Fitting a nanobody to a charged face of TrmB

How does a binder grip a surface that water already suits so well? This site on the archaeal sugar-specific transcriptional regulator TrmB mixes arginines, lysines and aspartates around a tyrosine on a helix. Covering charged groups strips away their water, and a binder has to offer suitable partners in return.

The target sequence is: MGEDRERNEGGRFEPEHTDEDVLNAVRGHEPAGTKEVADELGIARQSADYRLRRLLDEGRVSKKKVGNSLVWSTEED

The starting nanobody is: QVQLQESGGGLVQAGGSLRLSCAVSGITFSSTNFYWYRQAPGKQRELVAIISNDGGTFYADSAKGRFTISRDNTKNTVYLQMDNLKPEDTAVYYCNADTGIEEYWGQGTQVTVSS

The predicted pose of the binder on its target:
Amino acid sequence: MGEDRERNEGGRFEPEHTDEDVLNAVRGHEPAGTKEVADELGIARQSADYRLRRLLDEGRVSKKKVGNSLVWSTEED
Amino acid sequence: QVQLQESGGGLVQAGGSLRLSCAVSGITFSSTNFYWYRQAPGKQRELVAIISNDGGTFYADSAKGRFTISRDNTKNTVYLQMDNLKPEDTAVYYCNADTGIEEYWGQGTQVTVSS
Repeated sequence: MGEDRERNEGGRFEPEHTDEDVLNAVRGHEPAGTKEVADELGIARQSADYRLRRLLDEGRVSKKKVGNSLVWSTEED
Repeated sequence: QVQLQESGGGLVQAGGSLRLSCAVSGITFSSTNFYWYRQAPGKQRELVAIISNDGGTFYADSAKGRFTISRDNTKNTVYLQMDNLKPEDTAVYYCNADTGIEEYWGQGTQVTVSS
């Protein structure tokens, strides 16, 4: 049974997460930094960046600039 | 004065390859993350690939194993190598830069894959 959870050529084990898991990570840190979401989910920063930008395109999160950083907030009830 | 200029699109047969380029000026290239998006007619824009300023990459499932994003800091250019192209890859491909302060988009380059 393979335990290799690699999902991307950027190259490390990345646990399975649903979109709701990502949204919950945003809610738990809101307004959430990309690194905070990545750290909570145990994934690379660029992996969290991808997931958050997909959700942004779907209207499920929003991003805002705070100083020199982007932060994420949920748009769902 | 920031410019992202895509090139390398065109018509290609299924199974073929294209390399897209995104020439970047007016920002500090080496500290910037870059993104390739695509949008097919009548569909939502789709994030295809990410390359961070440290060279880390990420790919959408639809691109994984077939597309390779890269960057050349000496030429201030981002690339998307697209192999084993399928008709489903037909779209306008956009280069996107996010500096953490501002977000910039190129004008797009058309990729058309015939069956």

All structures and binding effects here are computed predictions, not measurements. Residues are numbered sequentially along each chain, not by an antibody scheme.

In the starting model, the binder's Tyr35, Leu47, Ile50, Phe58 and Ala60 cover the target helix around Asp49, Tyr50 and Arg53. The binder's CDR3 loop brings Asp98 and Glu103 to the target's Lys63. Each mutant is built on the best design so far, the incumbent, and compared with it.

For the Tyr35→Asp mutant, predicted affinity declines. This CDR1 tyrosine lies against the target's Asp49 and Arg53 and hydrogen-bonds to both, while the mutant has no reliable modelled placement. Aspartate probably falls short of bridging the pair, and may repel Asp49.

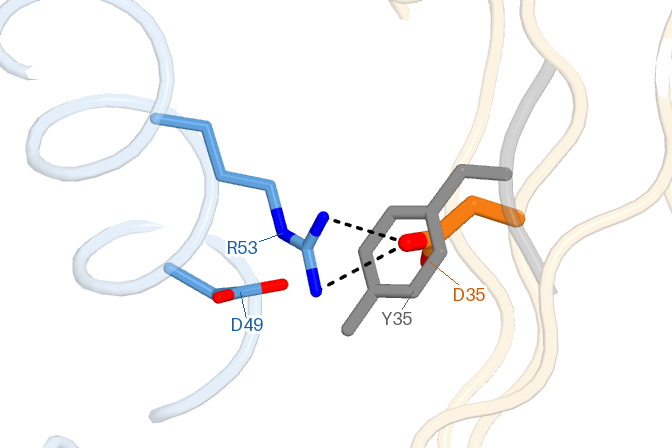
Tyr35→Asp beside target Asp49 and Arg53, with the old side chain gray, the new one orange and target residues blue. In every panel, a dashed line is a polar contact in that particular model; the text goes by what most predictions agree on, which may be fewer bonds.

Adding Asp98→Trp to the binder is expected to weaken binding. The aspartate forms salt bridges with the target's Arg53 and Lys63. A bulky, neutral indole cannot replace those charge pairs, which may be why no convincing complex emerges.

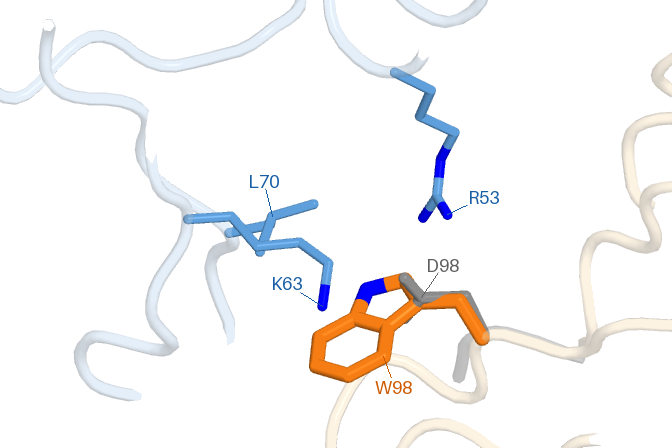
Asp98→Trp with target Arg53, Lys63 and Leu70.

With Phe58→Leu on the binder, predicted binding is down against the incumbent. The CDR2 ring rests against the target's Asn8, Gln46, Ser47 and Tyr50, whereas the mutant's position is uncertain. Leucine is also hydrophobic, so the ring's broad, flat shape seems to matter.

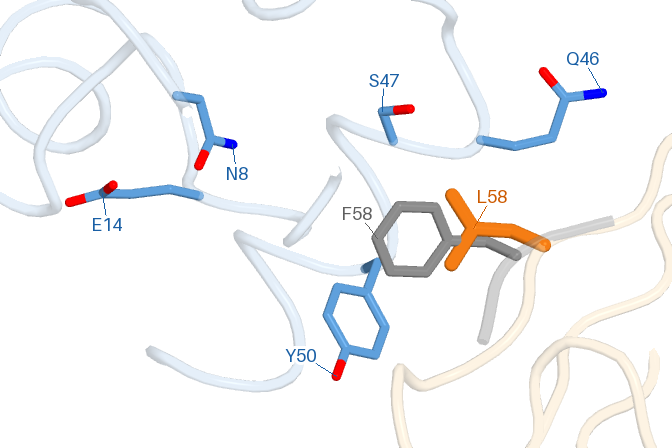
Phe58→Leu with target Asn8, Glu14, Gln46, Ser47 and Tyr50.

Mutant Ile101→Glu is predicted to bind about as well as the incumbent. The CDR3 isoleucine touches the target's Asn68, but the glutamate's contacts cannot be assigned with confidence, leaving the tie unexplained. The starting design stays.

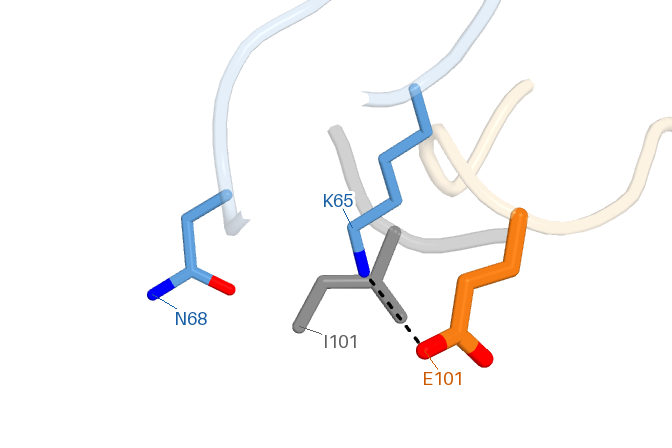
Ile101→Glu with target Lys65 and Asn68.

For the Thr99→Asp mutant, predicted affinity improves greatly. Neither residue keeps a consistent contact with the target. Instead the binder shifts: its Tyr37 and Asn96 gain hydrogen bonds to the target's Arg53, and its Gln44 gains one to the backbone of target Asp57. The effect looks indirect, perhaps through the shape of CDR3 or added negative charge near a basic surface. Asp99 is carried forward in the new incumbent.

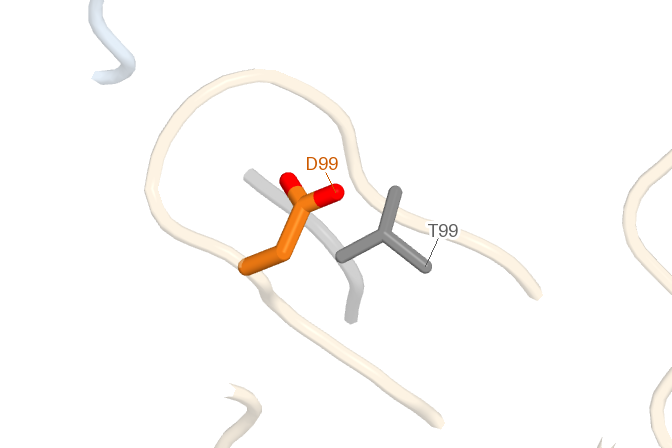
Thr99→Asp, with no target residue near enough to draw.

Adding Tyr35→Ala is expected to make binding much weaker. Tyrosine's hydrogen bonds to the target's Asp49 and Arg53 vanish, and the binder sits differently, with alanine against target Gln46. This suggests that the tyrosine helps set the orientation of the whole nanobody.

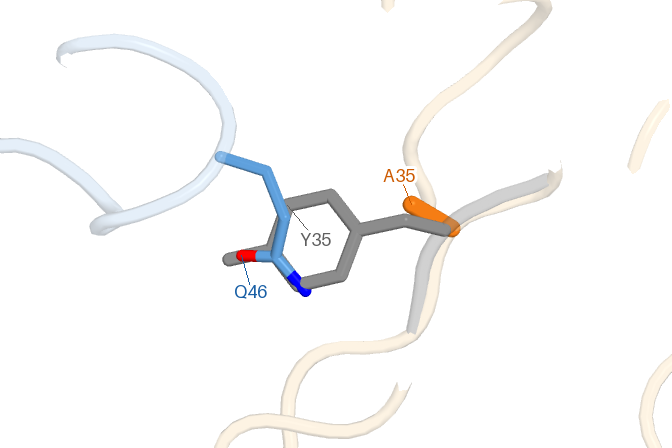
Tyr35→Ala near target Gln46, with the old binder laid onto the new pose.

With Glu102→Leu on the binder, predicted binding is far below the incumbent's. The glutamate lies along the target's Lys65 and forms a salt bridge with it, but the mutant finds no dependable fit. Leucine could cover a lysine's carbon chain, so the missing charge is the likelier problem.

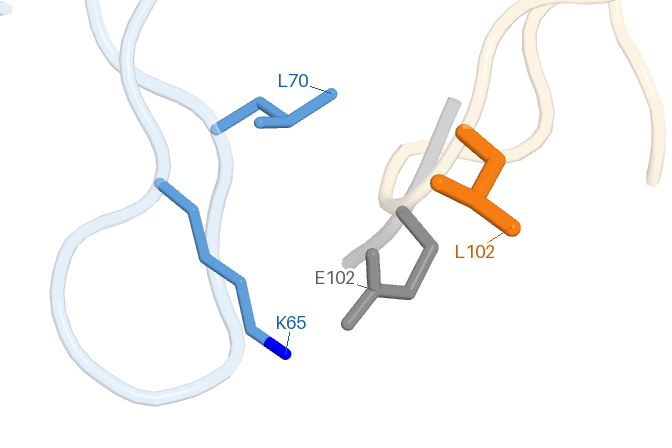
Glu102→Leu with target Lys65 and Leu70.

Mutant Gly100→Asn is modelled as an improved binder. Glycine makes a backbone-to-backbone hydrogen bond with the target's Leu70. Asparagine keeps it and adds a hydrogen bond to the target's Arg45, a natural donor for an amide oxygen. That gain apparently outweighs the loss of packing between binder Ile101 and target Asn68. The incumbent now carries Thr99→Asp/Gly100→Asn.

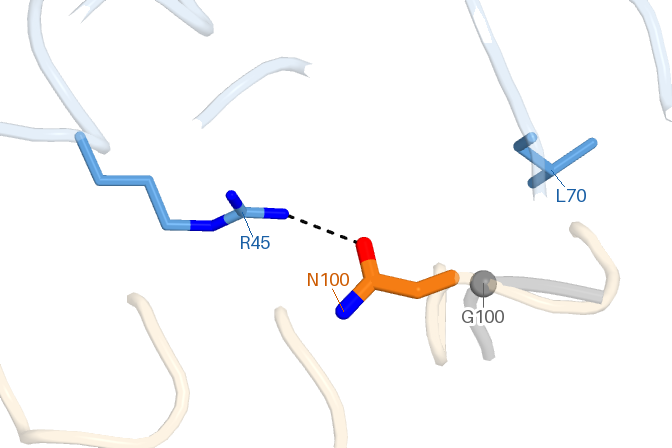
Gly100→Asn with target Arg45 and Leu70.

For the Ile101→Arg mutant, computed affinity declines. Isoleucine now only grazes the target's Lys65, Asn68 and Leu70, and arginine brushes the first two. The binder's Tyr37 and Asn96 lose their hydrogen bonds to target Arg53, and its Asn100 loses the backbone bond to Leu70. A positive charge beside Lys65 may unsettle the loop.

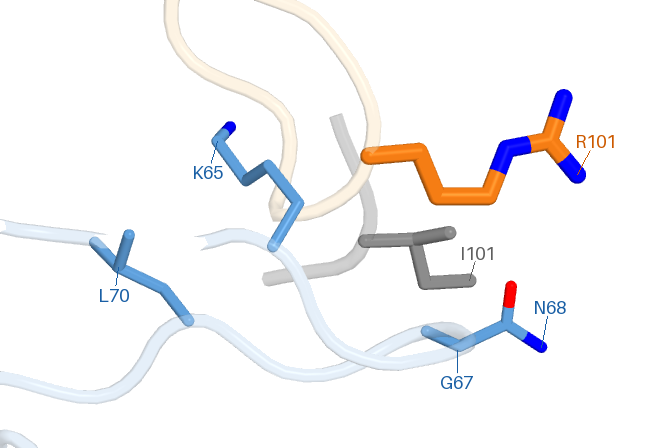
Ile101→Arg with target Lys65, Gly67, Asn68 and Leu70.

Adding Phe58→Ala is predicted to weaken binding. The ring spans the target's Asn8, Glu9, Gln46, Ser47 and Tyr50, while alanine reaches only Gln46. Hydrogen bonds to target Arg53 and Leu70 also go, although binder Asp98 gains a salt bridge with target Lys65. As with leucine, a smaller side chain seems unable to cover this patch.

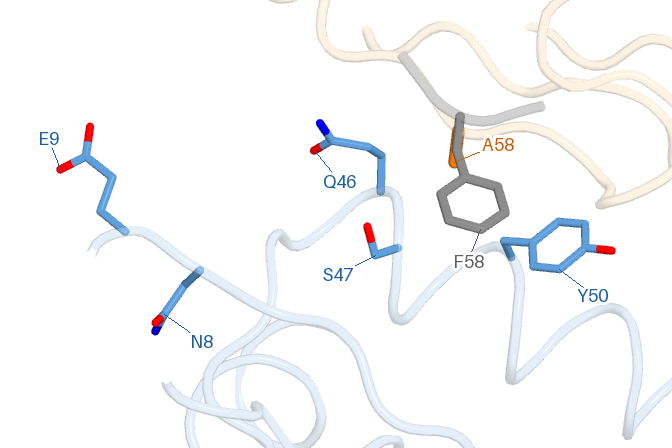
Phe58→Ala with target Asn8, Glu9, Gln46, Ser47 and Tyr50.

With Asn33→Asp on the binder, modelled binding is down. The CDR1 asparagine just skims the target's Arg45. Aspartate makes a salt bridge there, but also comes close to the target's negative Asp49, and the hydrogen bonds from binder Tyr37, Gln44 and Asn96 disappear. The new charge pair plausibly costs more in its surroundings than it earns.

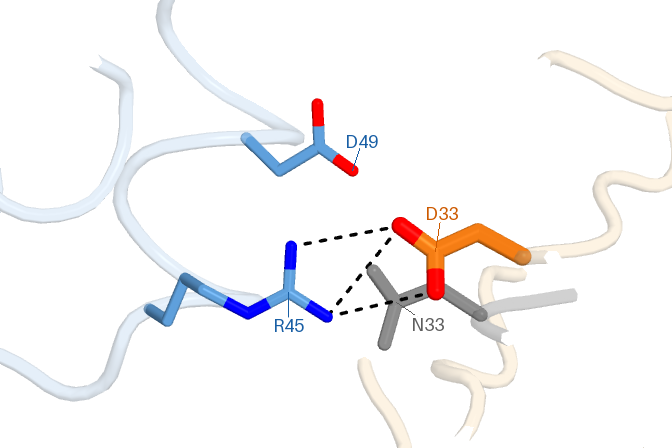
Asn33→Asp with target Arg45 and Asp49.

Mutant Ile101→Leu is predicted to be a much poorer binder. Both isomers touch the target's Lys65 and Asn68 lightly, with leucine trading target Leu70 for Gly67. The binder's Asp98 and Asp99 gain contacts with Lys65, while its Tyr37, Gln44 and Asn96 lose their hydrogen bonds. The local contacts do not explain so large a drop, though these distant losses might.

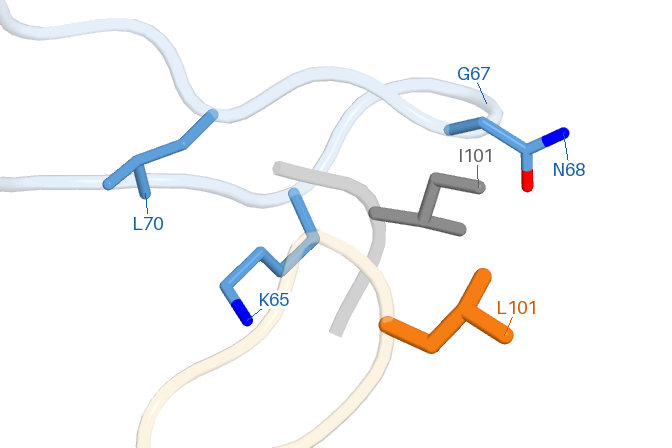
Ile101→Leu with target Lys65, Gly67, Asn68 and Leu70.

For the Ile101→Thr mutant, predicted affinity holds about steady. Threonine settles against the target's Asn68 in place of isoleucine's glancing contacts. Together with the glutamate result, this suggests that the position need not be hydrophobic. The incumbent keeps Ile101.

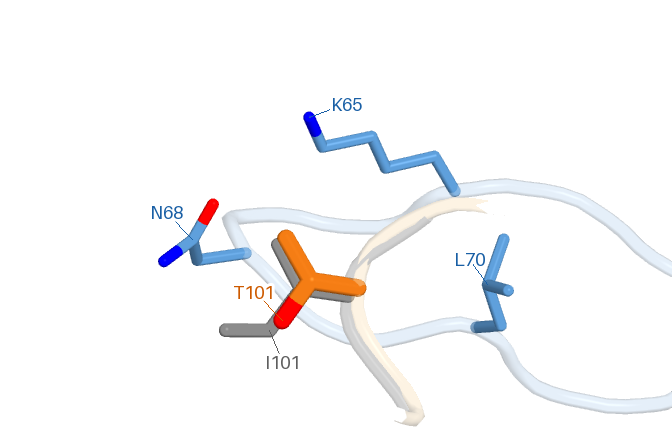
Ile101→Thr with target Lys65, Asn68 and Leu70.

Adding Asn33→Gly is expected to weaken binding sharply. The mutant cannot be placed reliably, and losing a faint contact with the target's Arg45 hardly accounts for that. Glycine's flexibility may loosen the backbone leading into the binder's Tyr35.

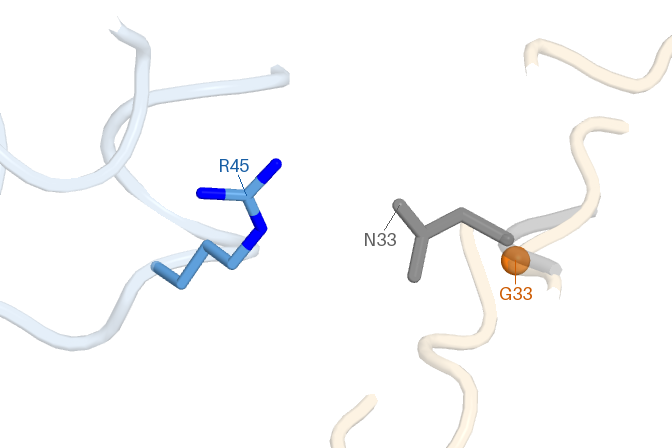
Asn33→Gly near target Arg45, with the mutant laid onto the earlier design's pose.

With Ile50→Trp on the binder, predicted binding falls far below the incumbent's. This CDR2 isoleucine sits against the target's Asp49 and Tyr50, and tryptophan yields no trustworthy arrangement. There is probably too little room against the helix for an indole.

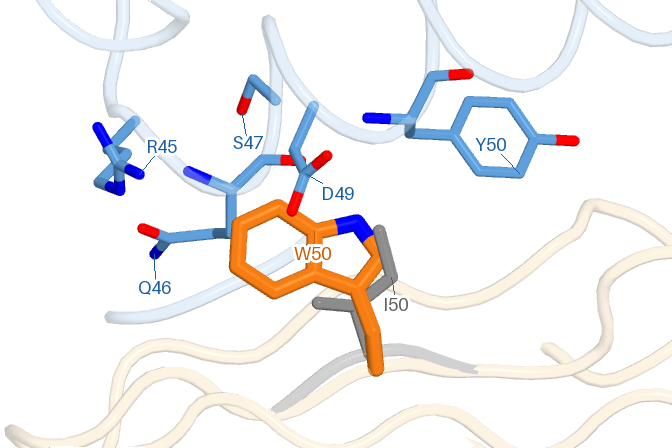
Ile50→Trp near target Arg45, Gln46, Ser47, Asp49 and Tyr50, with the mutant laid onto the earlier design's pose.

Mutant Tyr35→Leu is modelled as a weaker binder. Leucine still leans on the target's Arg53 but cannot make tyrosine's hydrogen bonds to it or to Asp49. Binder Asn96 also lets go of Arg53, while binder Ile50 picks up target Gln46. Nonpolar contact seems to do only part of tyrosine's job.

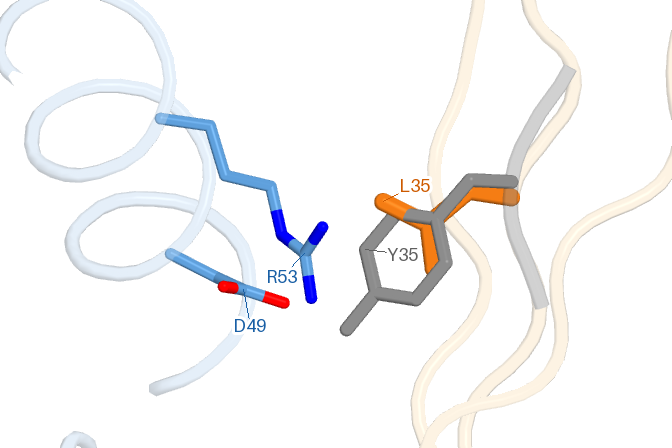
Tyr35→Leu with target Asp49 and Arg53.

For the Tyr59→Asn mutant, predicted affinity declines steeply. The tyrosine's backbone hydrogen-bonds to the target's Asn8, whereas asparagine makes no lasting contact. Binder Thr57 gains a backbone hydrogen bond to target Gln46, but the bonds from binder Tyr37, Gln44 and Asn96 are lost. The ring may serve by holding the binder's own backbone in position.

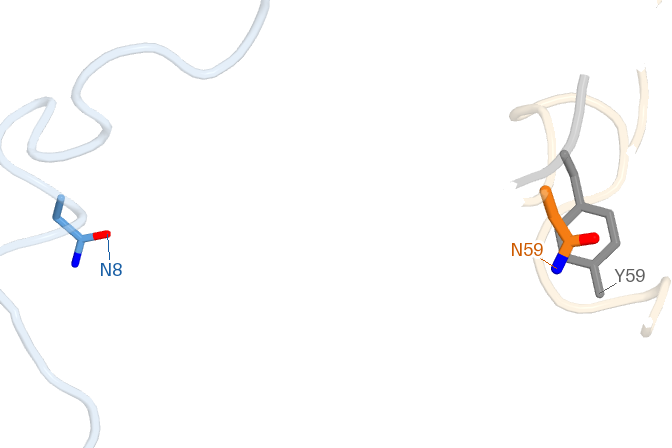
Tyr59→Asn with target Asn8.

Adding Tyr35→Trp is predicted to make binding far weaker. Where tyrosine bridges the target's Asp49 and Arg53, tryptophan leaves the complex poorly defined. It is larger and lacks the hydroxyl, so being aromatic is apparently not enough.

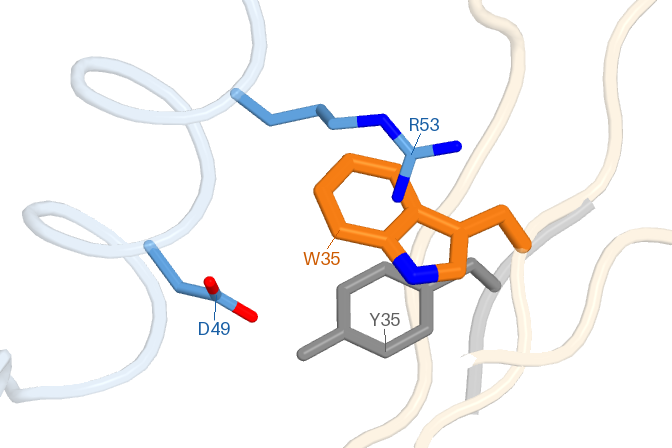
Tyr35→Trp with target Asp49 and Arg53.

The best design overall is Thr99→Asp/Gly100→Asn. It is predicted to bind far better than the starting nanobody, with moderate confidence in its modelled interface.

Its sequence is: QVQLQESGGGLVQAGGSLRLSCAVSGITFSSTNFYWYRQAPGKQRELVAIISNDGGTFYADSAKGRFTISRDNTKNTVYLQMDNLKPEDTAVYYCNADDNIEEYWGQGTQVTVSS

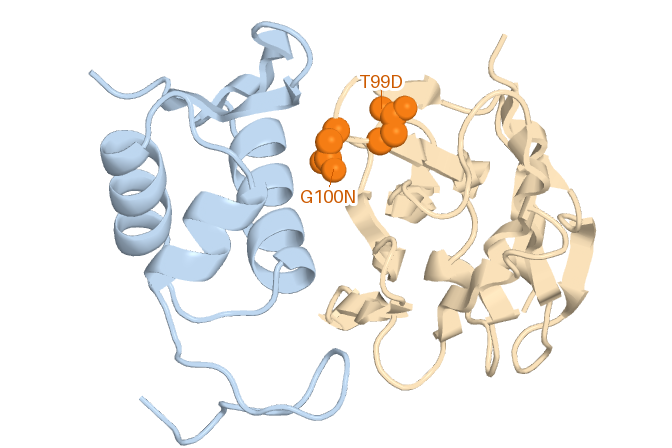
The whole final complex, with the target pale blue, the binder pale orange and the Thr99→Asp/Gly100→Asn side chains as orange spheres.

Against the target's helix, the predictions favor a close fit. That means tyrosine at binder position 35 to bridge target Asp49 and Arg53, a compact hydrophobe such as isoleucine at 50, and a broad aromatic ring at 58 against target Tyr50 and its neighbors. Hydrogen bonds from the binder's Tyr37, Gln44 and Asn96 accompany the preferred pose.

In the binder's CDR3, they favor acidic side chains at 98 and 102, which join Glu103 in facing the target's Arg53, Lys63 and Lys65. They also favor aspartate at binder position 99, despite its lack of direct contact, and asparagine at 100 to reach target Arg45.

The changes to avoid on the binder are removing the charge at 98 or 102, replacing Tyr35, adding bulk at 50, shrinking 58, and placing an acid near target Asp49. Sparse contact does not make a position safe to change: the predictions prefer to keep the binder's Asn33 and Tyr59, and at 101 they tolerate threonine, or glutamate in the starting design, but disfavor arginine and leucine.